# Reading the interface between a nanobody and RelE

The target is RelE, the toxin of a bacterial toxin-antitoxin module. The site lies mainly along a helical stretch in its N-terminal half, flanked by a strand, a second helix and loops. The binder is a 121-residue nanobody.

Target sequence: MYELRYSNQFKRQYKKLRCSGRKRIVNELSAVVSLLAKGAVLPDKYHNHKLTGDLKNCWECHIAPDWLLFYKIYGDIVVLELVAMGSHGNLFK

Starting nanobody: QVQLVESGGGLVQAGGSLRLSCTASGYISSFNLMAWYRQAPGKERELVAAIVSDNTTVYADSVKGRFTISRDNTKNTVSLQMDSLKPEDTAVYYCNALRISDDDMPLEDFWGQGTQVTVSS

Modelled complex:
């Protein structure tokens, strides 16, 4: 069981997503977050994979074609970052 | 307030079947995820199966093909059909429910008291 923490960018992007009326994508995000909180292996449809390079212990999965979820594992804490395609924000501010 | 009530535990012979059921009560909206965990003596509690609101399911490797989780969102119930039971499945089984607020994604985690499953050889 992980403790989840949401970045400031996650909170801003989630507010935009929720207000956009795209409920299916909100439901997919909630499903992934729920599974991550339980330490479950994500279903293949989310294309979950570990990132390489300078983003050590960082993972990416696809909530929708235009929405990505990044998460980083710090022991029993997982920090979550949400990115809309075309966003120019830095990960994990 | 959410309360989770388990039923269906008991003693069964190896190769047999049991069906566990868990009903949520109190004031309640749809859960994002419901799950079954188990804890054998001297072991850590482990996830057995989970089901999310879209009926996507995940299973521990040790139970795949033998156990089936299902959810009735209208009644806020989750069931675990356990077939081909083995003595290694002997444990206390716990119902779990997770709710995520739509506003800012805080997690609420709810647990039942557990029900004993004993599989004799």

Residues are numbered sequentially along each chain, not by an antibody scheme. The structures are models, and every verdict on binding is a prediction drawn from them, with nothing measured.

At the start, the nanobody's CDR1 sits over RelE S34, L35 and K38, CDR2 reaches from RelE E28 across to P43 and K45, and CDR3 extends toward RelE Y6 and Y14. All mutations are in the nanobody. Each design is built on, and compared with, the best one so far: the incumbent.

## 1. S101->W and M105->N

With S101->W and M105->N in CDR3, the design scores far below the starting nanobody.

S101 only grazes RelE Y14, but M105 lies against RelE Y6, F10, Y14, L29 and V33, with a backbone hydrogen bond to Y6. The mutant has no reliable pose. Polar asparagine is probably a poor match for that hydrophobic patch, though the bulky tryptophan could also be responsible.

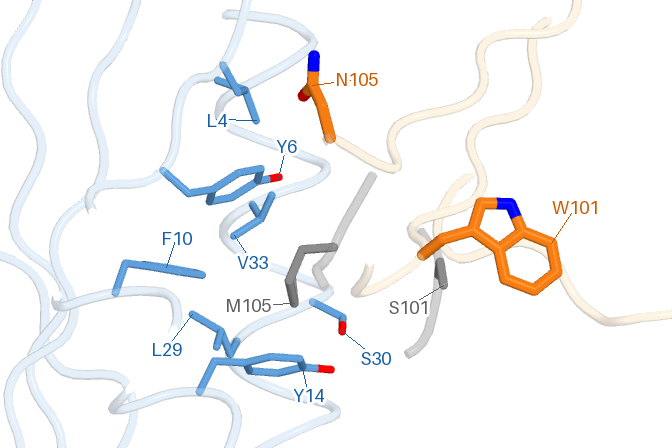
M105->N and S101->W laid onto the earlier pose near RelE Y6, F10 and Y14, with old side chains gray, new ones orange and target residues blue. Throughout, dashed lines are the polar contacts of just the one model drawn; only those that persist from model to model count as bonds in the text.

## 2. D103->E and L107->H

The CDR3 pair D103->E and L107->H outperforms the start in silico and becomes the incumbent.

Position 103 brushes RelE Y14 and R18 both before and after, and histidine rests on RelE L4 as leucine did. These contacts do not explain the gain or say which mutation supplies it.

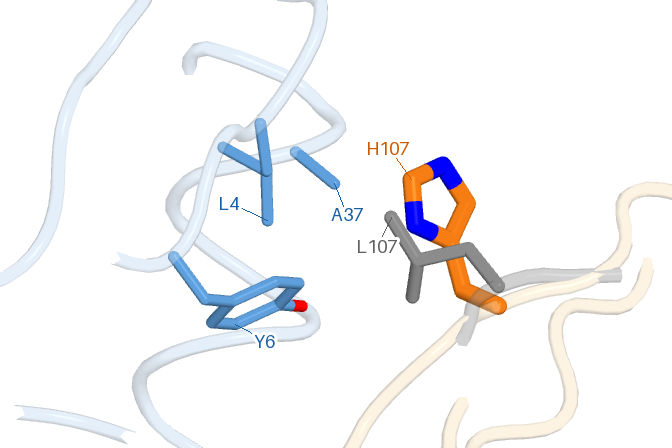
L107->H beside RelE L4, Y6 and A37.

## 3. N32->D and L33->S

Combining N32->D and L33->S in CDR1 makes the modelled interaction weaker.

D32 sits closer against RelE S30 than asparagine did. L33 covered RelE S34, L35 and K38, whereas serine offers just a hydrogen bond to S34. Nanobody A35 now touches RelE K38, but that lysine loses its packing with nanobody L98 and its salt bridge with nanobody D109. The disturbance around the lysine is a plausible cause.

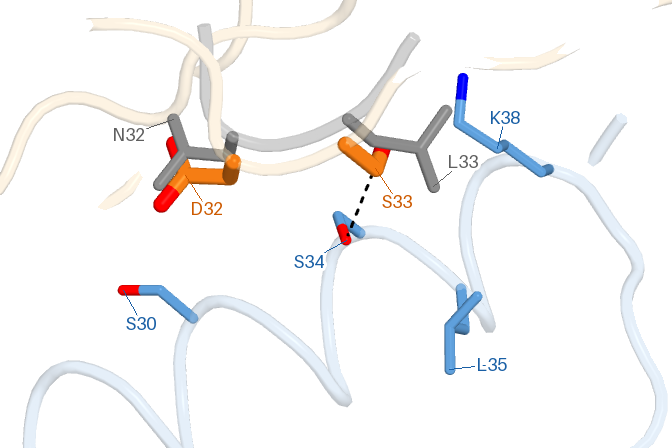
L33->S and N32->D with RelE S30, S34, L35 and K38.

## 4. N32->S and I100->S

This design carries N32->S in CDR1 and I100->S in CDR3, and it ranks far lower than the incumbent.

N32 has only glancing contact with RelE, while I100 lies along the target helix at S30, V33 and S34. The model cannot place the mutant with confidence. Losing isoleucine's nonpolar bulk is the likelier problem, but the two mutations are not separated.

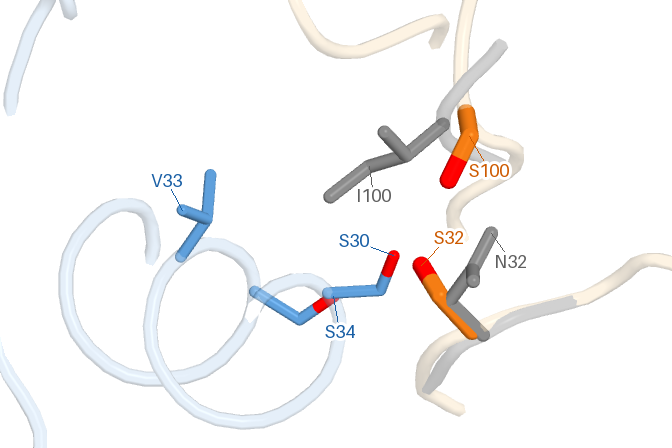
I100->S and N32->S laid onto the earlier pose by RelE S30, V33 and S34.

## 5. L98->A

On its own, L98->A in CDR3 scores far below the incumbent.

Leucine rests on RelE S34 and K38, and with alanine no dependable pose emerges. As a single mutation, this shows how much the prediction relies on that side chain. Lysine has a long hydrocarbon stem beneath its charge, which a methyl group is presumably too short to cover.

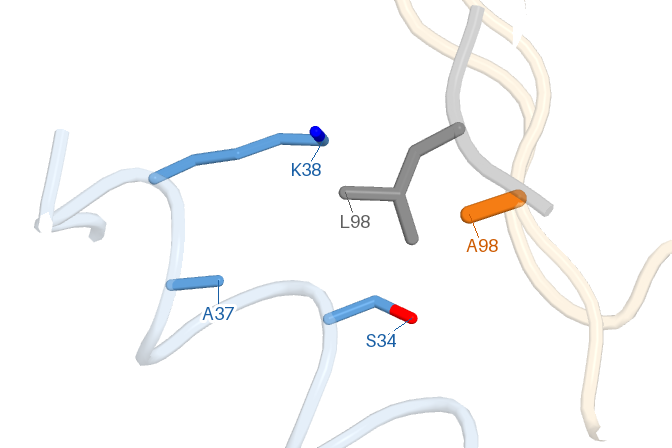
L98->A facing RelE S34, A37 and K38.

## 6. L98->W and M105->L

Pairing L98->W with M105->L in CDR3 underperforms badly in silico.

The incumbent has L98 on RelE S34 and K38, and M105 on the patch around RelE Y6, F10 and Y14. Both replacements are hydrophobic, yet the pose becomes uncertain. Shape may be the issue: tryptophan is much larger than leucine, and branched leucine is less adaptable than methionine.

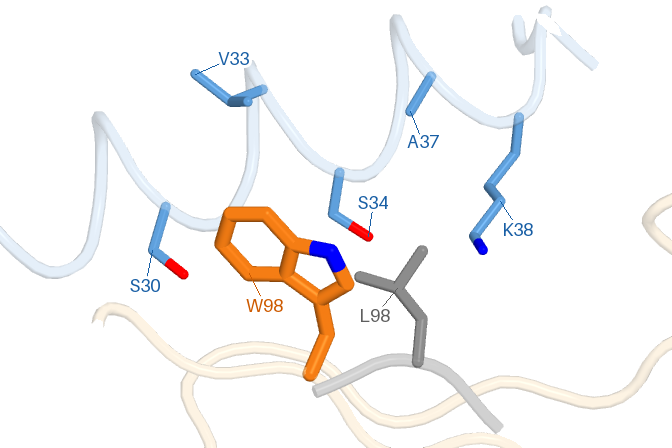
L98->W among RelE V33, S34, A37 and K38.

## 7. D102->L

With D102->L in CDR3, the modelled interaction gets stronger. This is the new incumbent, and it keeps E103 and H107.

The aspartate made backbone hydrogen bonds to RelE Y14 and R18. Leucine instead settles against RelE Y14, L29, S30 and V33, surface that nanobody M105 had been using. The loop adjusts: S101 takes over the backbone hydrogen bond to RelE Y6 from M105, and E103 leans on RelE Y14.

Nanobody Y37 loses contact with RelE K38, and I100 with RelE S34. Burying a leucine in the hydrophobic patch apparently more than repays those losses.

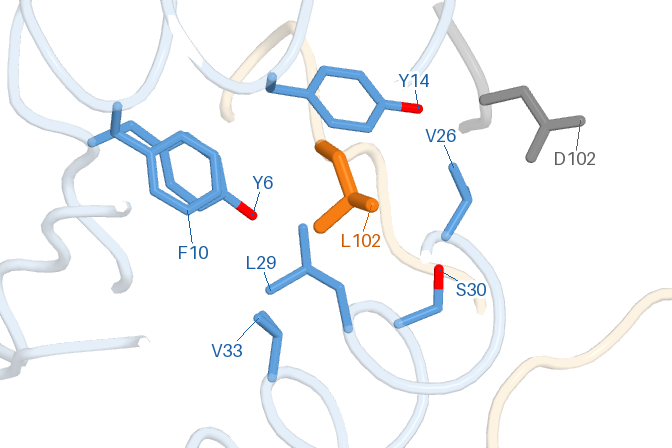
D102->L near RelE Y14, L29, S30 and V33, with the old binder laid onto the new pose.

## 8. V58->Y and L98->M

V58->Y in CDR2, together with L98->M in CDR3, ranks far lower than the incumbent.

Tyrosine trades valine's seat on RelE L35 and P43 for RelE A40 and V41. Methionine keeps RelE S34 and K38 but contacts A37 in place of M1. Some contacts appear elsewhere, including nanobody Y37 on RelE K38. However, the hydrogen bonds from nanobody T56 to RelE K45 and from S101 to RelE Y6 disappear, and L102 swaps its packing on RelE Y14 for a backbone hydrogen bond. Either mutation could be unsettling the fit.

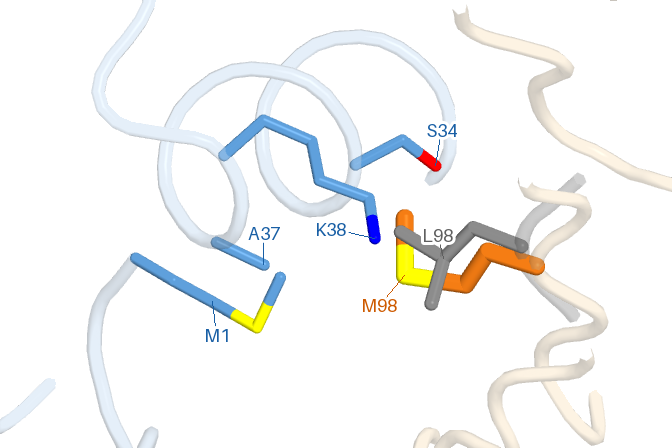
L98->M with RelE M1, S34, A37 and K38.

## 9. V58->N and L102->W

The modelled interaction gets much weaker when V58->N in CDR2 accompanies L102->W in CDR3.

Asparagine also leaves RelE L35 and P43, touching A40 and hydrogen bonding to the V41 backbone. Nearby, nanobody D54 and T56 both lose their bonds to RelE K45, and T56 comes off RelE P43. Tryptophan stays in the hydrophobic patch, gaining RelE F10 and losing L29, while nanobody M105 moves onto RelE F10 and Y14. The loosening of CDR2 may explain the drop, though the tryptophan cannot be cleared.

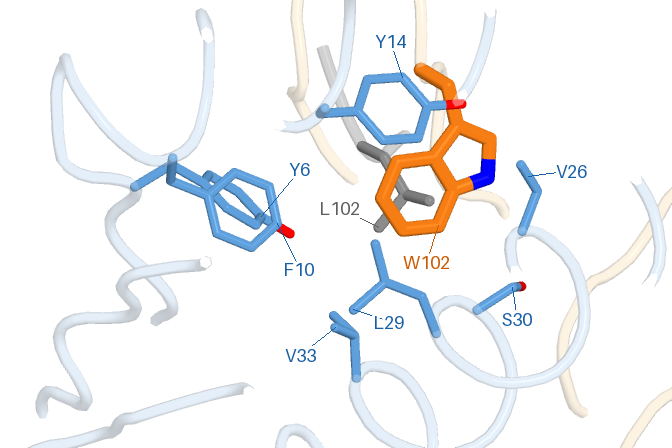
L102->W by RelE F10, Y14, L29 and V33.

## 10. S101->D and D109->N

Two CDR3 mutations, S101->D and D109->N, give a design that scores below the incumbent.

Position 101 keeps its hydrogen bond to RelE Y6, which uses the backbone. Asparagine at 109 reduces the salt bridge with RelE K38 to a neutral hydrogen bond and leaves RelE M1. Framework residues Y37 and W111 pick up contact with those two target residues, respectively. The missing charge pair is the most visible cost, although D101 may contribute.

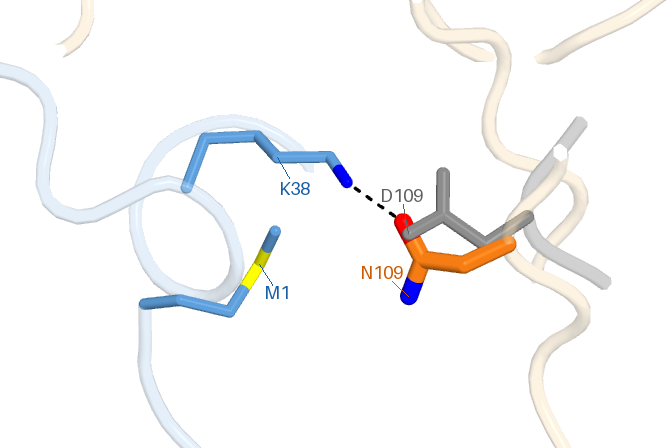
D109->N next to RelE M1 and K38.

## 11. L98->F

The single mutation L98->F underperforms the incumbent in silico.

Like methionine, phenylalanine reaches RelE S34, A37 and K38 but not M1, and nanobody Y37 again meets RelE K38. Further along CDR3, I100 lifts off RelE S30 and V33, and S101 loses its bond to RelE Y6. The ring seems to fit locally at the expense of its neighbours. With alanine also ranking lower, this position appears to need leucine's size and shape.

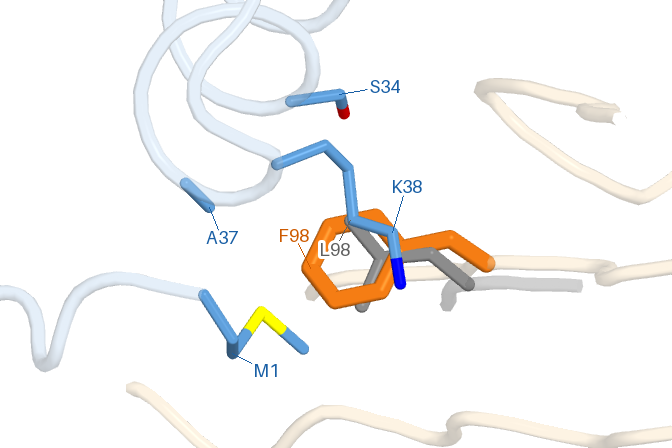
L98->F against RelE M1, S34, A37 and K38.

## 12. T57->A and V58->R

Making T57->A and V58->R in CDR2 drops the design far below the incumbent.

T57 only skims RelE P43, whereas V58 nestles against RelE L35 and P43. No convincing pose is found for the mutant. A long, charged arginine probably suits that nonpolar spot poorly. Tyrosine, asparagine and arginine at 58 all appear in much lower-ranking designs, though always with a second mutation.

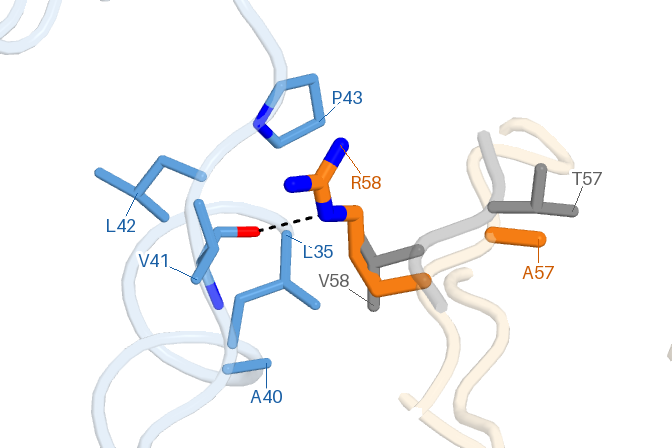
V58->R and T57->A near RelE L35, A40, V41 and P43.

## 13. V52->T and D54->V

The CDR2 pair V52->T and D54->V ranks higher and takes over as the incumbent.

Threonine is close to valine in shape and keeps its contacts with RelE A31 and L35. D54 had a salt bridge with RelE K45 but also sat near the like-charged RelE E28. Valine gives up the bridge, removes the repulsion and lies against RelE N27 and E28. Nanobody T56 gains packing on RelE K45 and a hydrogen bond to Y46, and L102 reaches RelE F10. Relief of the charge conflict is a reasonable explanation, but neither mutation is tested alone.

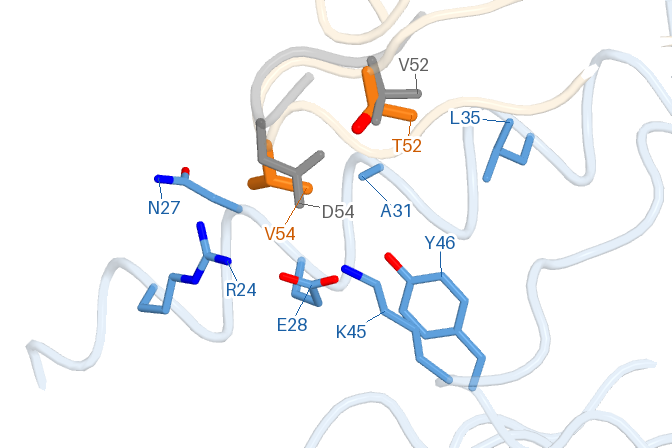
D54->V and V52->T with RelE N27, E28, A31, L35 and K45.

## 14. I100->V and M105->G

With I100->V and M105->G in CDR3, the design scores about level with the incumbent, which stays in place.

Valine keeps RelE S34 and gains L4, but lets go of S30 and V33. Nanobody H107 picks up RelE L4, while L102 slips off RelE Y6 and F10. Position 105 has no stable target contact before or after. Methionine's side chain has probably become dispensable now that L102 occupies the patch.

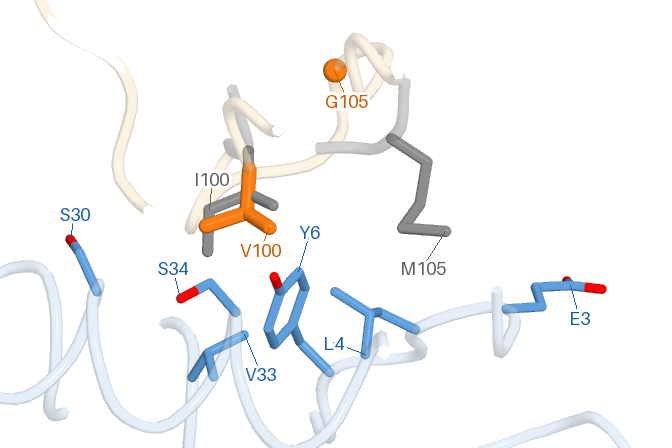
I100->V and M105->G near RelE L4, Y6, V33 and S34.

## 15. L102->G and D109->S

Together, L102->G and D109->S in CDR3 make the modelled interaction far weaker.

L102 spanned RelE Y6, F10, Y14, L29, S30 and V33, while glycine merely grazes Y14. Serine at 109 loses RelE M1 and the salt bridge to K38. Nanobody M105 returns to RelE Y6 and F10, but L98, S101 and E103 each lose a target contact. Both the hydrophobic anchor and the charge pair are gone, so their shares of the loss are unknown.

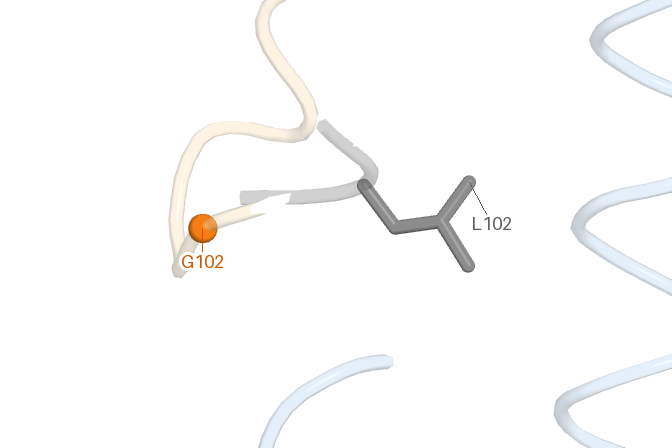
L102->G, with the old binder laid onto the new pose and no target residue near enough to draw.

## 16. L33->T

L33->T in CDR1 ranks lower than the incumbent.

Threonine hydrogen bonds to RelE S34 and still touches K38, but no longer covers L35. The salt bridge between nanobody D109 and RelE K38 breaks, just as it does in the design with serine at 33. This suggests that leucine both covers the helix and helps hold the lysine where the aspartate can reach it.

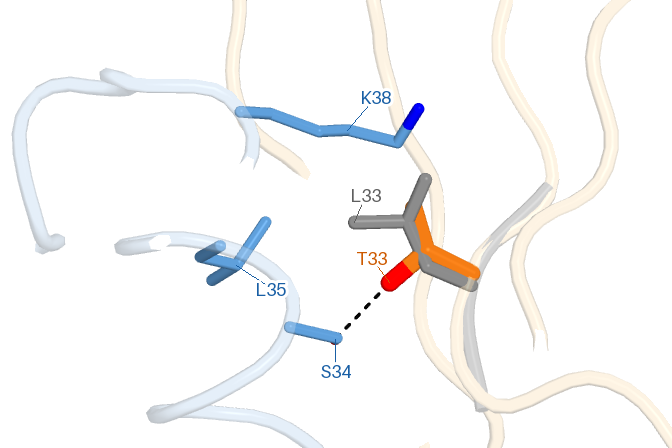
L33->T beside RelE S34, L35 and K38.

## What RelE wants from a binder

The best design is number 13, carrying V52->T, D54->V, D102->L, D103->E and L107->H. It ranks far higher than the start, and its predicted interface is confident.

Final nanobody: QVQLVESGGGLVQAGGSLRLSCTASGYISSFNLMAWYRQAPGKERELVAAITSVNTTVYADSVKGRFTISRDNTKNTVSLQMDSLKPEDTAVYYCNALRISLEDMPHEDFWGQGTQVTVSS

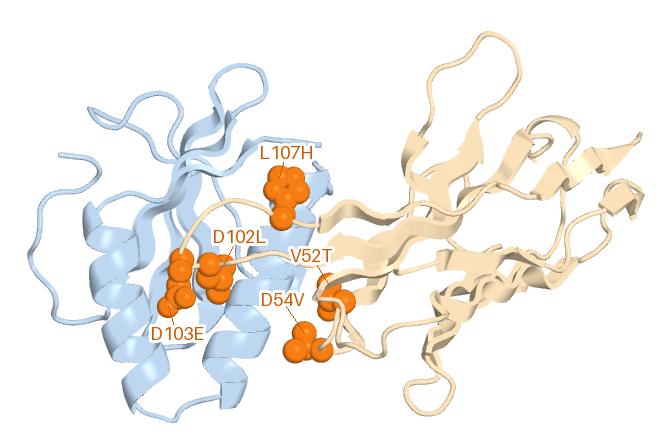
The whole final complex, with RelE pale blue, the nanobody pale orange and side chains that differ from the start as orange spheres.

The predictions favor a hydrophobic side chain in the patch formed by RelE Y6, F10, Y14, L29 and V33. Nanobody L102 fills that role, and once it does, position 105 appears to matter little. Beside it, nanobody I100 follows the helix, with valine tolerated in the one pairing tried. S101 bonds to RelE Y6 through its backbone, and E103 forms a salt bridge with RelE R18.

Around RelE S34 and K38, the models favor leucines at nanobody 33 and 98, the best-supported choices on this part of the surface. Nanobody N96 hydrogen bonds to the lysine, and an acidic residue at 109 seems preferable to a neutral one.

In CDR2, they favor a compact valine at 58 against RelE L35 and P43, a small residue at 52, and an uncharged one at 54 near RelE E28, with T56 bonding to RelE K45 and Y46.

The predictions argue against shrinking or enlarging nanobody L98, trading the packing of L33 for a hydrogen bond, and leaving the hydrophobic patch underfilled. More tentatively, they also disfavor an acid next to RelE E28 and a bulky or polar residue at nanobody position 58.